# Mutating a minibinder against a folate pathway kinase

The target is 2-amino-4-hydroxy-6-hydroxymethyldihydropteridine diphosphokinase from Chloroflexota.

Target sequence: MATIYISLGSNQGDLLYNLQRAKEVLQHRQWVVLDVCSPIYVSEPWGKINQPWFLNQVCRAQTELSPRALIRFFRAIEYDMGRRHDEEERWGPRIIDIDLLDYDGRVEKDHIVEVPHPRLHERRFVLVPLNDIAPDWRHPVLGKTAAELLAACPDTSKVHPL

Starting binder: MKLKEKLTKREIDQIKLDTLISLMMGDIDLEKPEEEIIEEILEFYGKLDKEKFEKFYELIQEFAKEAIEEIREEIKKQ

The two are predicted to dock like this:
Amino acid sequence: MATIYISLGSNQGDLLYNLQRAKEVLQHRQWVVLDVCSPIYVSEPWGKINQPWFLNQVCRAQTELSPRALIRFFRAIEYDMGRRHDEEERWGPRIIDIDLLDYDGRVEKDHIVEVPHPRLHERRFVLVPLNDIAPDWRHPVLGKTAAELLAACPDTSKVHPL
Amino acid sequence: MKLKEKLTKREIDQIKLDTLISLMMGDIDLEKPEEEIIEEILEFYGKLDKEKFEKFYELIQEFAKEAIEEIREEIKKQ
Repeated sequence: MATIYISLGSNQGDLLYNLQRAKEVLQHRQWVVLDVCSPIYVSEPWGKINQPWFLNQVCRAQTELSPRALIRFFRAIEYDMGRRHDEEERWGPRIIDIDLLDYDGRVEKDHIVEVPHPRLHERRFVLVPLNDIAPDWRHPVLGKTAAELLAACPDTSKVHPL
Repeated sequence: MKLKEKLTKREIDQIKLDTLISLMMGDIDLEKPEEEIIEEILEFYGKLDKEKFEKFYELIQEFAKEAIEEIREEIKKQ
């Protein structure tokens, strides 16, 4: 049983529904059991109107799946949710992004798996919700907490609660 | 009426999801002939959920064929 952190993001379709649906599907067959999820955050485009909103959320979970199996599972969910039944194309645009941020503090990199996520420390839309549920979470490579990473983050993107 | 004729949307969606799971988590070589890929999907699905595998065998085969075609098309666009 490993403790993991998962990033959820959506910017197409019914954003709130997409996040809720993804959390339901993630718990399919209890392979992933969500422990706590952050509030939902919105990332607004810099300075302007009529740009797509991005909703982001981070969850802590428990799993018996390996990192490789998890990534494959996440891709299956993304493909399943991106399928449209109503239009000319079988595959609609991707409506949900599911990323593995951390897997029990492991450091692994191969052609499928990279944990910790290589850019989590550069992304406010990850660090803000992560800090909300786990400010003391420590990055296994950088040695800094989520709170310290957020304070030092070079990303100036606006991120605020929904 | 027969049970098979009254599948709900939720049941169909679950079978489709499990078919995609079988393809993706089965780590199947998509360069293989479609028939071989389908057999591997069915083998994985049978371990995943024996009851639905036996009850919906033909439907799972249909979804597997669709998933293979869709994923191959997506790869070509890249």

All structures here are computed, and every verdict on binding comes from a prediction rather than a measurement.

## 1. What happens if leucines 17 and 20 both become valine?

Both sit in the binder's first helix, where Leu17 rests against the target's Val25, His28 and Asp80, and Leu20 against Asp80. The calculation strongly disfavors the pair and finds no reliable binding arrangement. Valine is shorter and less suited to helices, which may matter at either position. The starting binder remains the working design.

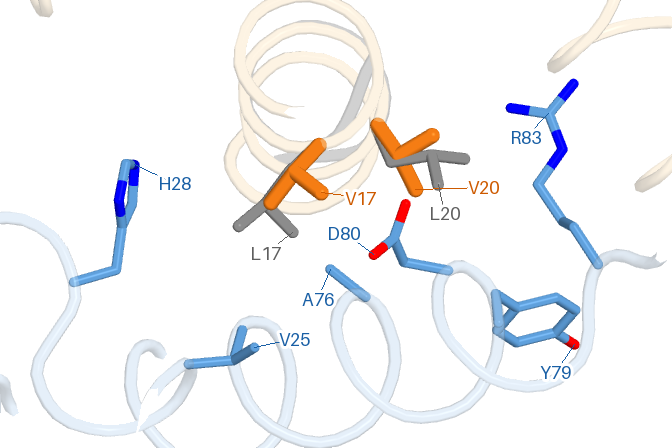
Leucines 17 and 20 to valine, overlaid on the earlier pose near target Val25, His28 and Asp80, with old side chains gray, new ones orange and target residues blue. Dashes in these pictures mark polar contacts in a single prediction; the text follows the consensus of the predictions, so the two can differ.

## 2. How does leucine 20 to lysine fare?

Binder Leu20 touches the target's Asp80. Lysine is heavily disfavored by the calculation, and the binder's placement becomes uncertain. Although it could in principle pair with Asp80, a long, charged side chain may be hard to accommodate here, with target Arg83 nearby.

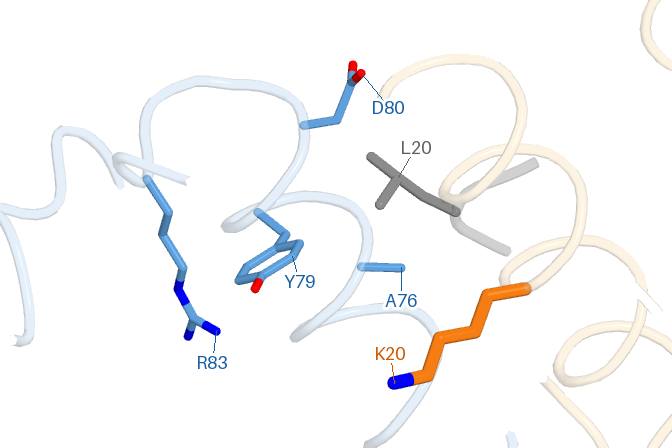
Leucine 20 to lysine beside target Tyr79, Asp80 and Arg83.

## 3. What comes of leucine 48 to glutamate?

In the binder's second helix, Leu48 lies against target Arg29 and Trp31, and its backbone hydrogen-bonds to Arg29. The calculation disfavors this mutation, and no dependable pose emerges. Any attraction to the arginine probably fails to repay the loss of nonpolar cover for the tryptophan.

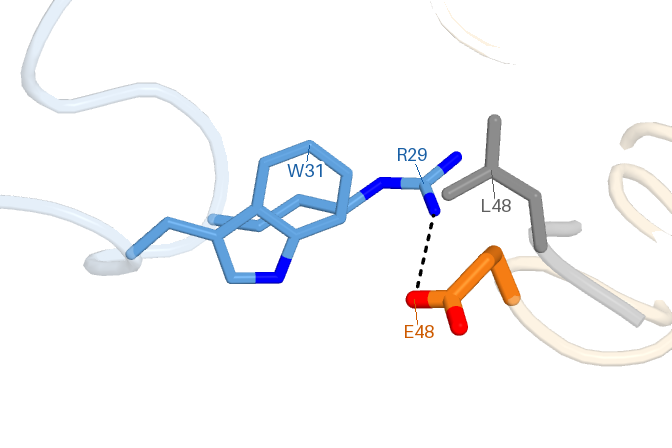
Leucine 48 to glutamate beside target Arg29 and Trp31.

## 4. What does isoleucine 21 to tyrosine do?

From the first helix, binder Ile21 meets the target's aromatic Trp31 and Phe73. Tyrosine is strongly disfavored by the calculation, leaving the complex poorly defined. A rigid ring with a polar tip likely fits badly in this nonpolar space.

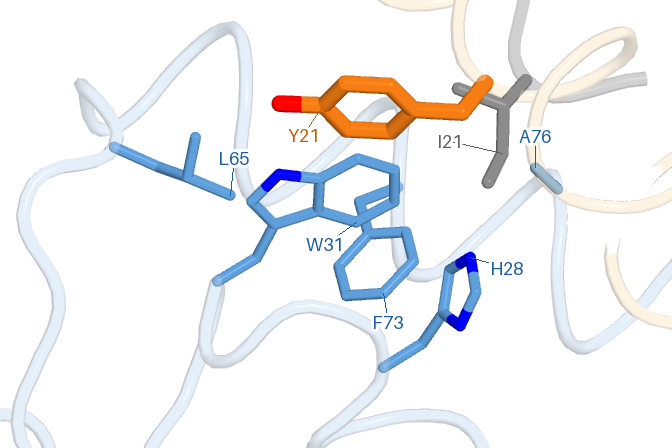
Isoleucine 21 to tyrosine beside target Trp31, Phe73 and Ala76.

## 5. What about isoleucine 12 to leucine with leucine 20 to alanine?

In the binder's first helix, Ile12 has no consistent contact with the target, while Leu20 touches Asp80. The calculation favors the pair, which becomes the working design. Leu12 stays clear of the target, and Ala20 sits against the target's Tyr79. A small, helix-friendly residue may let the helix settle closer, but neither mutation is tested alone, so the credit cannot be assigned.

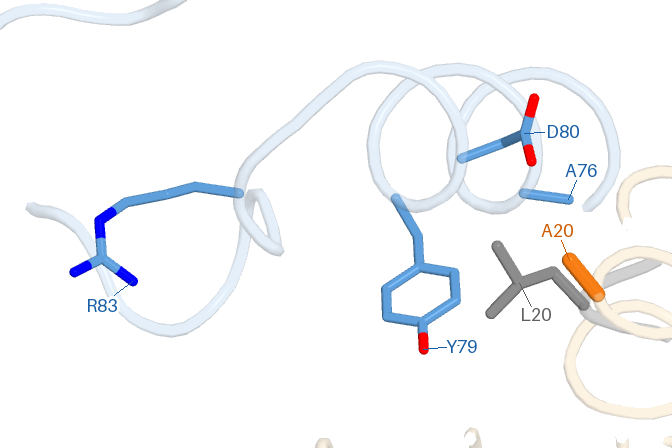
Leucine 20 to alanine beside target Tyr79, Asp80 and Arg83.

## 6. Where does methionine 25 to arginine lead?

Near the end of the first helix, binder Met25 nestles among target Trp31, Ala69, Arg72 and Phe73. Arginine is sharply disfavored by the calculation, and the binder has no trustworthy position. The likely cost is placing a positive charge in a largely hydrophobic patch already bordered by arginine.

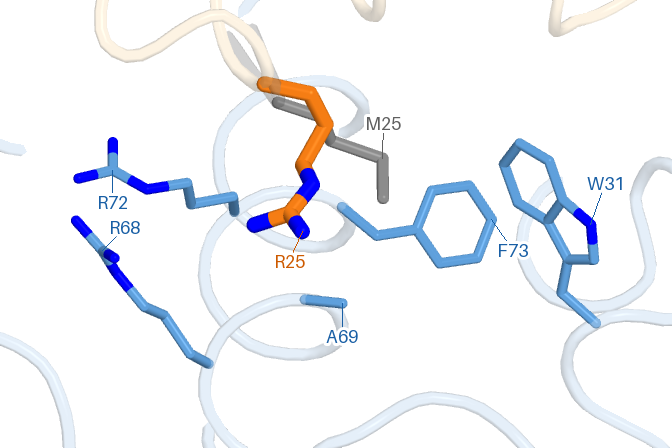
Methionine 25 to arginine, overlaid on the earlier pose near target Trp31, Ala69, Arg72 and Phe73.

## 7. What is the effect of leucine 17 to threonine?

Binder Leu17 spans the target's Val25, His28 and Asp80. The calculation disfavors threonine by a wide margin. Thr17 touches Asp80 and hydrogen-bonds to it, but no longer reaches Val25 or His28. Leucine's nonpolar reach seems worth more than that bond, a reading consistent with the trial that put valine here.

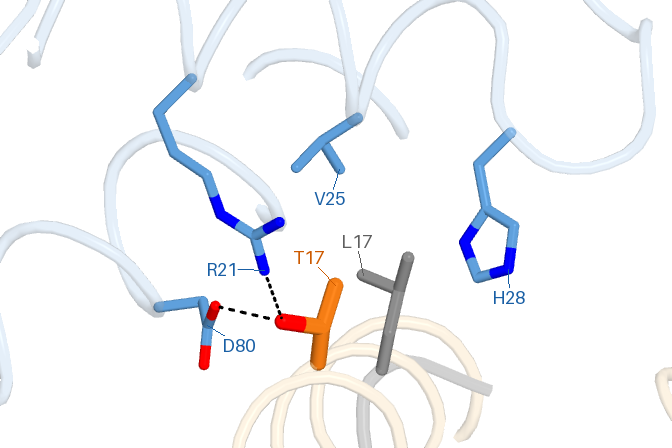
Leucine 17 to threonine beside target Val25, His28 and Asp80.

## 8. How is alanine 67 to isoleucine received?

Ala67, in the binder's third helix, touches target Tyr79. The calculation is essentially indifferent, so alanine stays. Ile67 also meets Tyr79, while binder Ile71 loses its contact with that ring. The extra bulk may simply trade one contact for another.

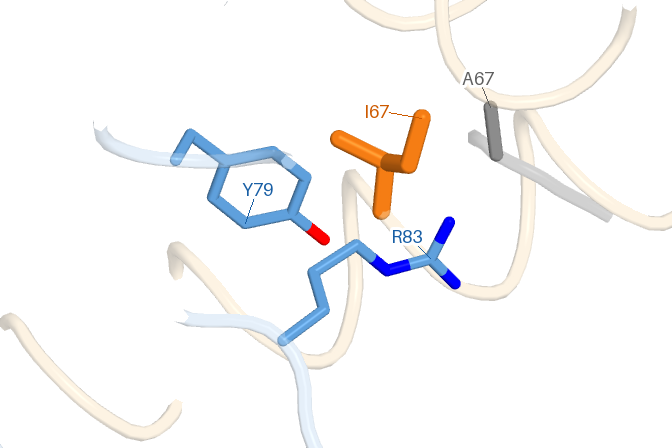
Alanine 67 to isoleucine beside target Tyr79 and Arg83.

## 9. What follows from phenylalanine 53 to leucine?

Phe53 belongs to the binder's third helix and makes no lasting contact with the target. Leucine is favored by the calculation and joins the working design. It makes no such contact either, so the interface does not explain the gain. A change in how the binder's own helices fit together is one possibility.

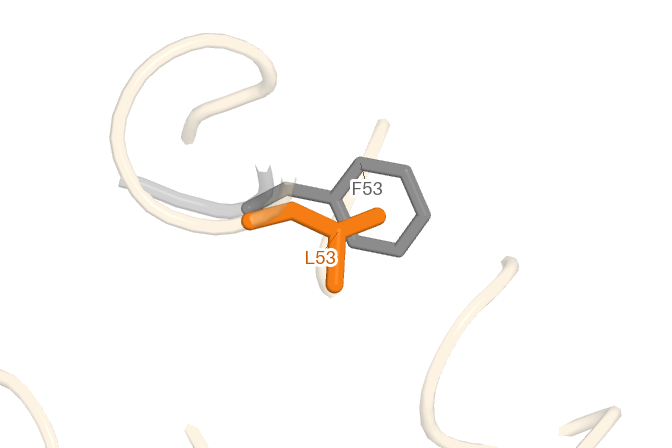
Phenylalanine 53 to leucine, with the old binder overlaid on the new pose and no target residue near enough to draw.

## 10. What does methionine 24 to phenylalanine bring?

In the working design's first helix, Met24 lies across target Arg75, Ala76 and Tyr79. The calculation favors phenylalanine, and it is carried forward. Phe24 has the same partners, so the benefit probably comes from fit: a broad, rigid ring can cover this stretch of helix more fully than a flexible chain.

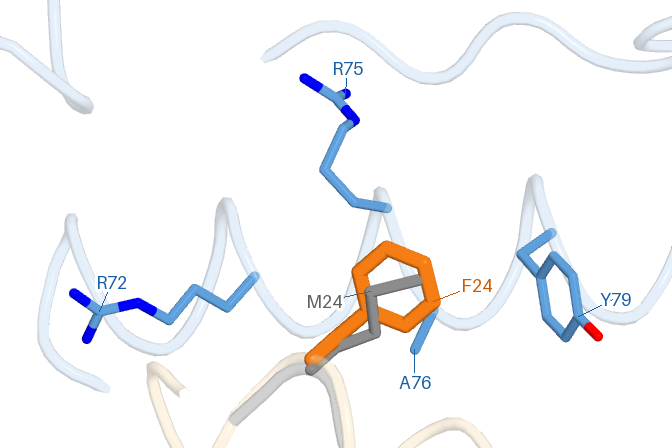
Methionine 24 to phenylalanine beside target Arg75, Ala76 and Tyr79.

## 11. How do aspartate 13 to asparagine and aspartate 18 to serine fare together?

On the binder's first helix, Asp13 has no regular partner in the target, whereas Asp18 hydrogen-bonds to His28 and forms a salt bridge with Arg29. This pair is disfavored by the calculation and is dropped. Asn13 gains a hydrogen bond to target His85, but Ser18 only grazes His28, and binder Ile71 loses touch with target Trp91. Losing Asp18's polar links is a plausible cause, though the two mutations are not separated.

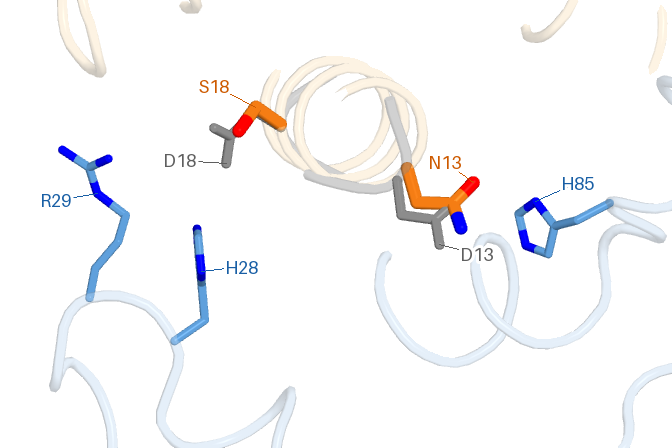
Aspartate 13 to asparagine and aspartate 18 to serine beside target His28, Arg29 and His85.

## 12. What happens with glutamate 70 to tyrosine?

Glu70, on the binder's third helix, hydrogen-bonds to target Tyr79 and leans on the loop residues Arg90 and Trp91. The calculation rates the two about equally, and glutamate is kept. Tyr70 lies against Tyr79 and Trp91 without the hydrogen bond. Binder Glu69 gains a salt bridge to Arg90, but binder Ile71 leaves Trp91 and binder Lys16 comes near the like-charged target Arg83. These gains and losses appear to cancel.

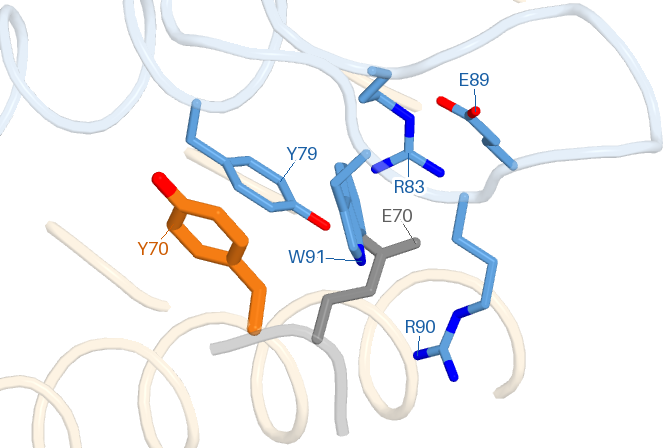
Glutamate 70 to tyrosine beside target Tyr79, Arg90 and Trp91.

## 13. What comes of isoleucine 21 to histidine?

Binder Ile21 still sits against the target's Trp31 and Phe73. The calculation strongly disfavors histidine and cannot place the binder with any certainty. As with tyrosine, a flat, partly polar ring seems a poor substitute for a compact aliphatic side chain.

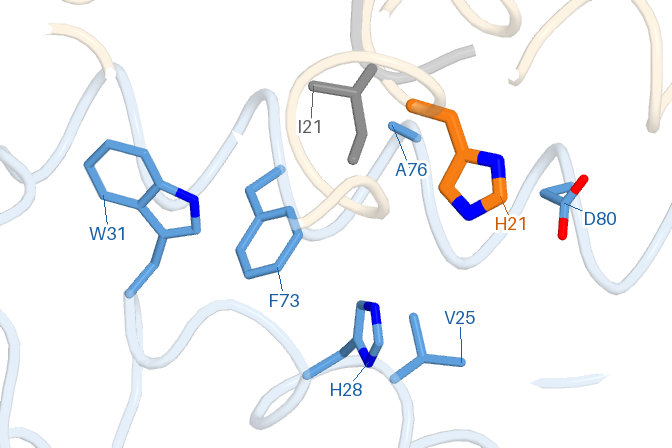
Isoleucine 21 to histidine beside target His28, Trp31 and Phe73.

## 14. What does isoleucine 71 to phenylalanine do?

From the third helix, binder Ile71 contacts target Trp91. Phenylalanine is disfavored by the calculation, so isoleucine stays. Phe71 touches Tyr79 as well as Trp91, and the contacts alone do not account for the decline. The larger ring may sit awkwardly between them.

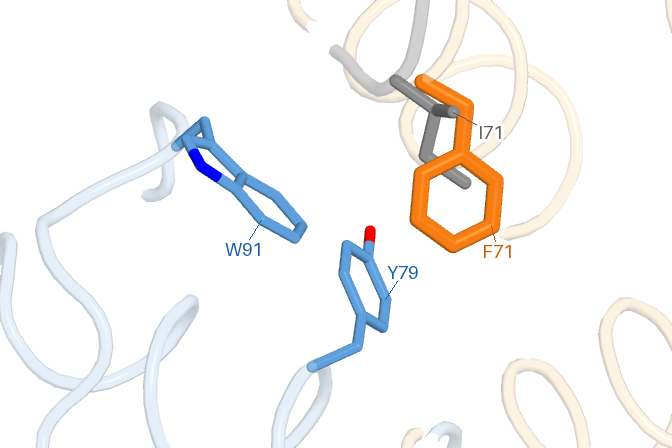
Isoleucine 71 to phenylalanine beside target Tyr79 and Trp91.

## 15. What is the effect of aspartate 27 to glutamate?

Asp27, in the loop after the binder's first helix, rests against target Arg72 and forms a salt bridge with it. The mutation is neither favored nor disfavored to any real degree, and aspartate remains. Glu27 keeps those contacts and adds a salt bridge to target Arg68, while the backbone of binder Phe24 hydrogen-bonds to Arg72. These links may be too exposed to water to add much.

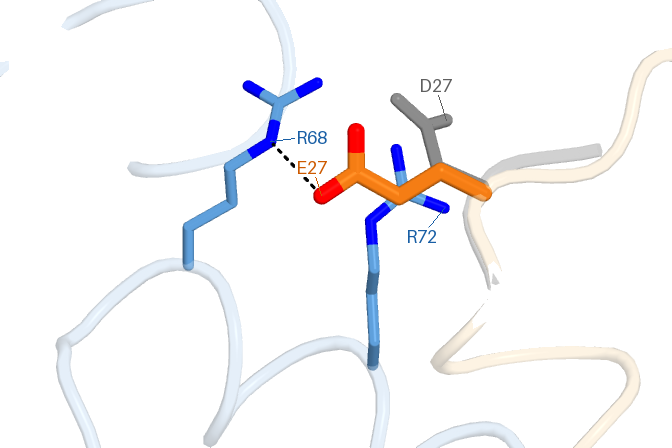
Aspartate 27 to glutamate beside target Arg68 and Arg72.

## 16. What about leucine 48 to phenylalanine with isoleucine 71 to lysine?

Binder Leu48 covers target Trp31 and hydrogen-bonds to Arg29 through its backbone, while binder Ile71 touches target Trp91. The calculation strongly disfavors the combination, and the working design stands. Phe48 lies against Arg29 and Trp31 but lacks the hydrogen bond, and Lys71 has no stable target contact. Binder Asp49 now touches Arg29, and binder Lys52 brings a positive charge close to it. Either mutation, or both, could be responsible.

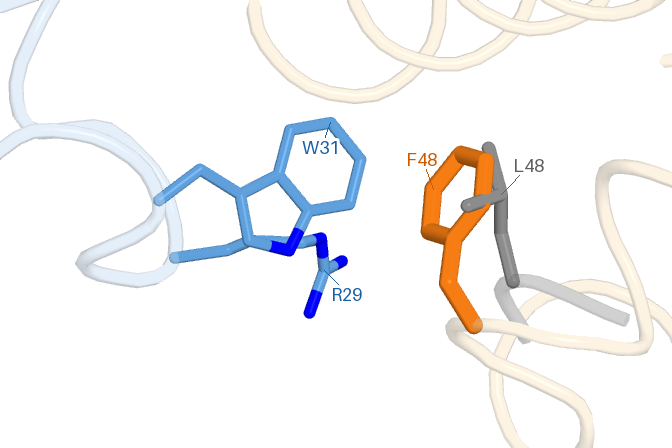
Leucine 48 to phenylalanine beside target Arg29 and Trp31.

## The resulting design

The best design is the one from trial 10, carrying isoleucine 12 to leucine, leucine 20 to alanine, methionine 24 to phenylalanine and phenylalanine 53 to leucine. The calculation favors it strongly over the start and models its interface with confidence.

Final binder: MKLKEKLTKRELDQIKLDTAISLFMGDIDLEKPEEEIIEEILEFYGKLDKEKLEKFYELIQEFAKEAIEEIREEIKKQ

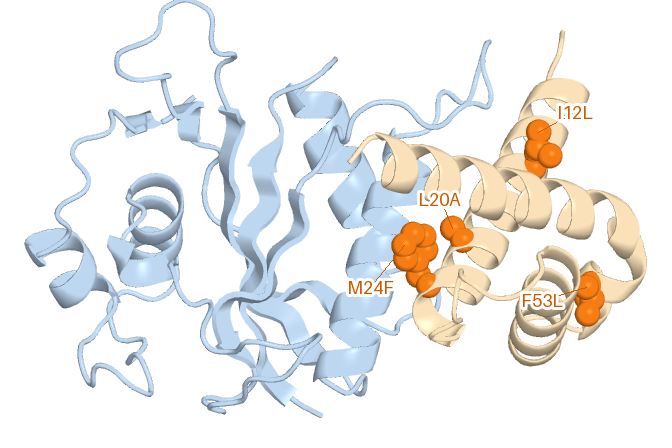
The whole final complex, with the target pale blue, the binder pale orange and side chains that differ from the start as orange spheres.

## What does this target want from a binder?

The predictions favor a nonpolar face on the binder's first helix. Leu17 reaches the target's Val25 and His28, Ile21 and Met25 cover its Trp31 and Phe73, and Phe24 lies over its Arg75, Ala76 and Tyr79. Alanine appears to suit position 20, though it arrives together with Leu12. Away from the interface, leucine is preferred to phenylalanine at 53.

Around that face, the predictions favor keeping binder Leu48 against target Trp31 and binder Ile71 against target Trp91. Acidic residues at 18 and 27 complement the target's Arg29 and Arg72, with either aspartate or glutamate serving at 27. Positions 67 and 70 tolerate the larger residues tried without a predicted gain.

The calculation argues against shortening Leu17, placing polar rings at 21 or a phenylalanine at 71, and introducing lysine at 20, arginine at 25 or glutamate at 48. Extra hydrogen bonds and salt bridges do not by themselves improve predicted binding here, and well-fitted nonpolar side chains appear to matter more.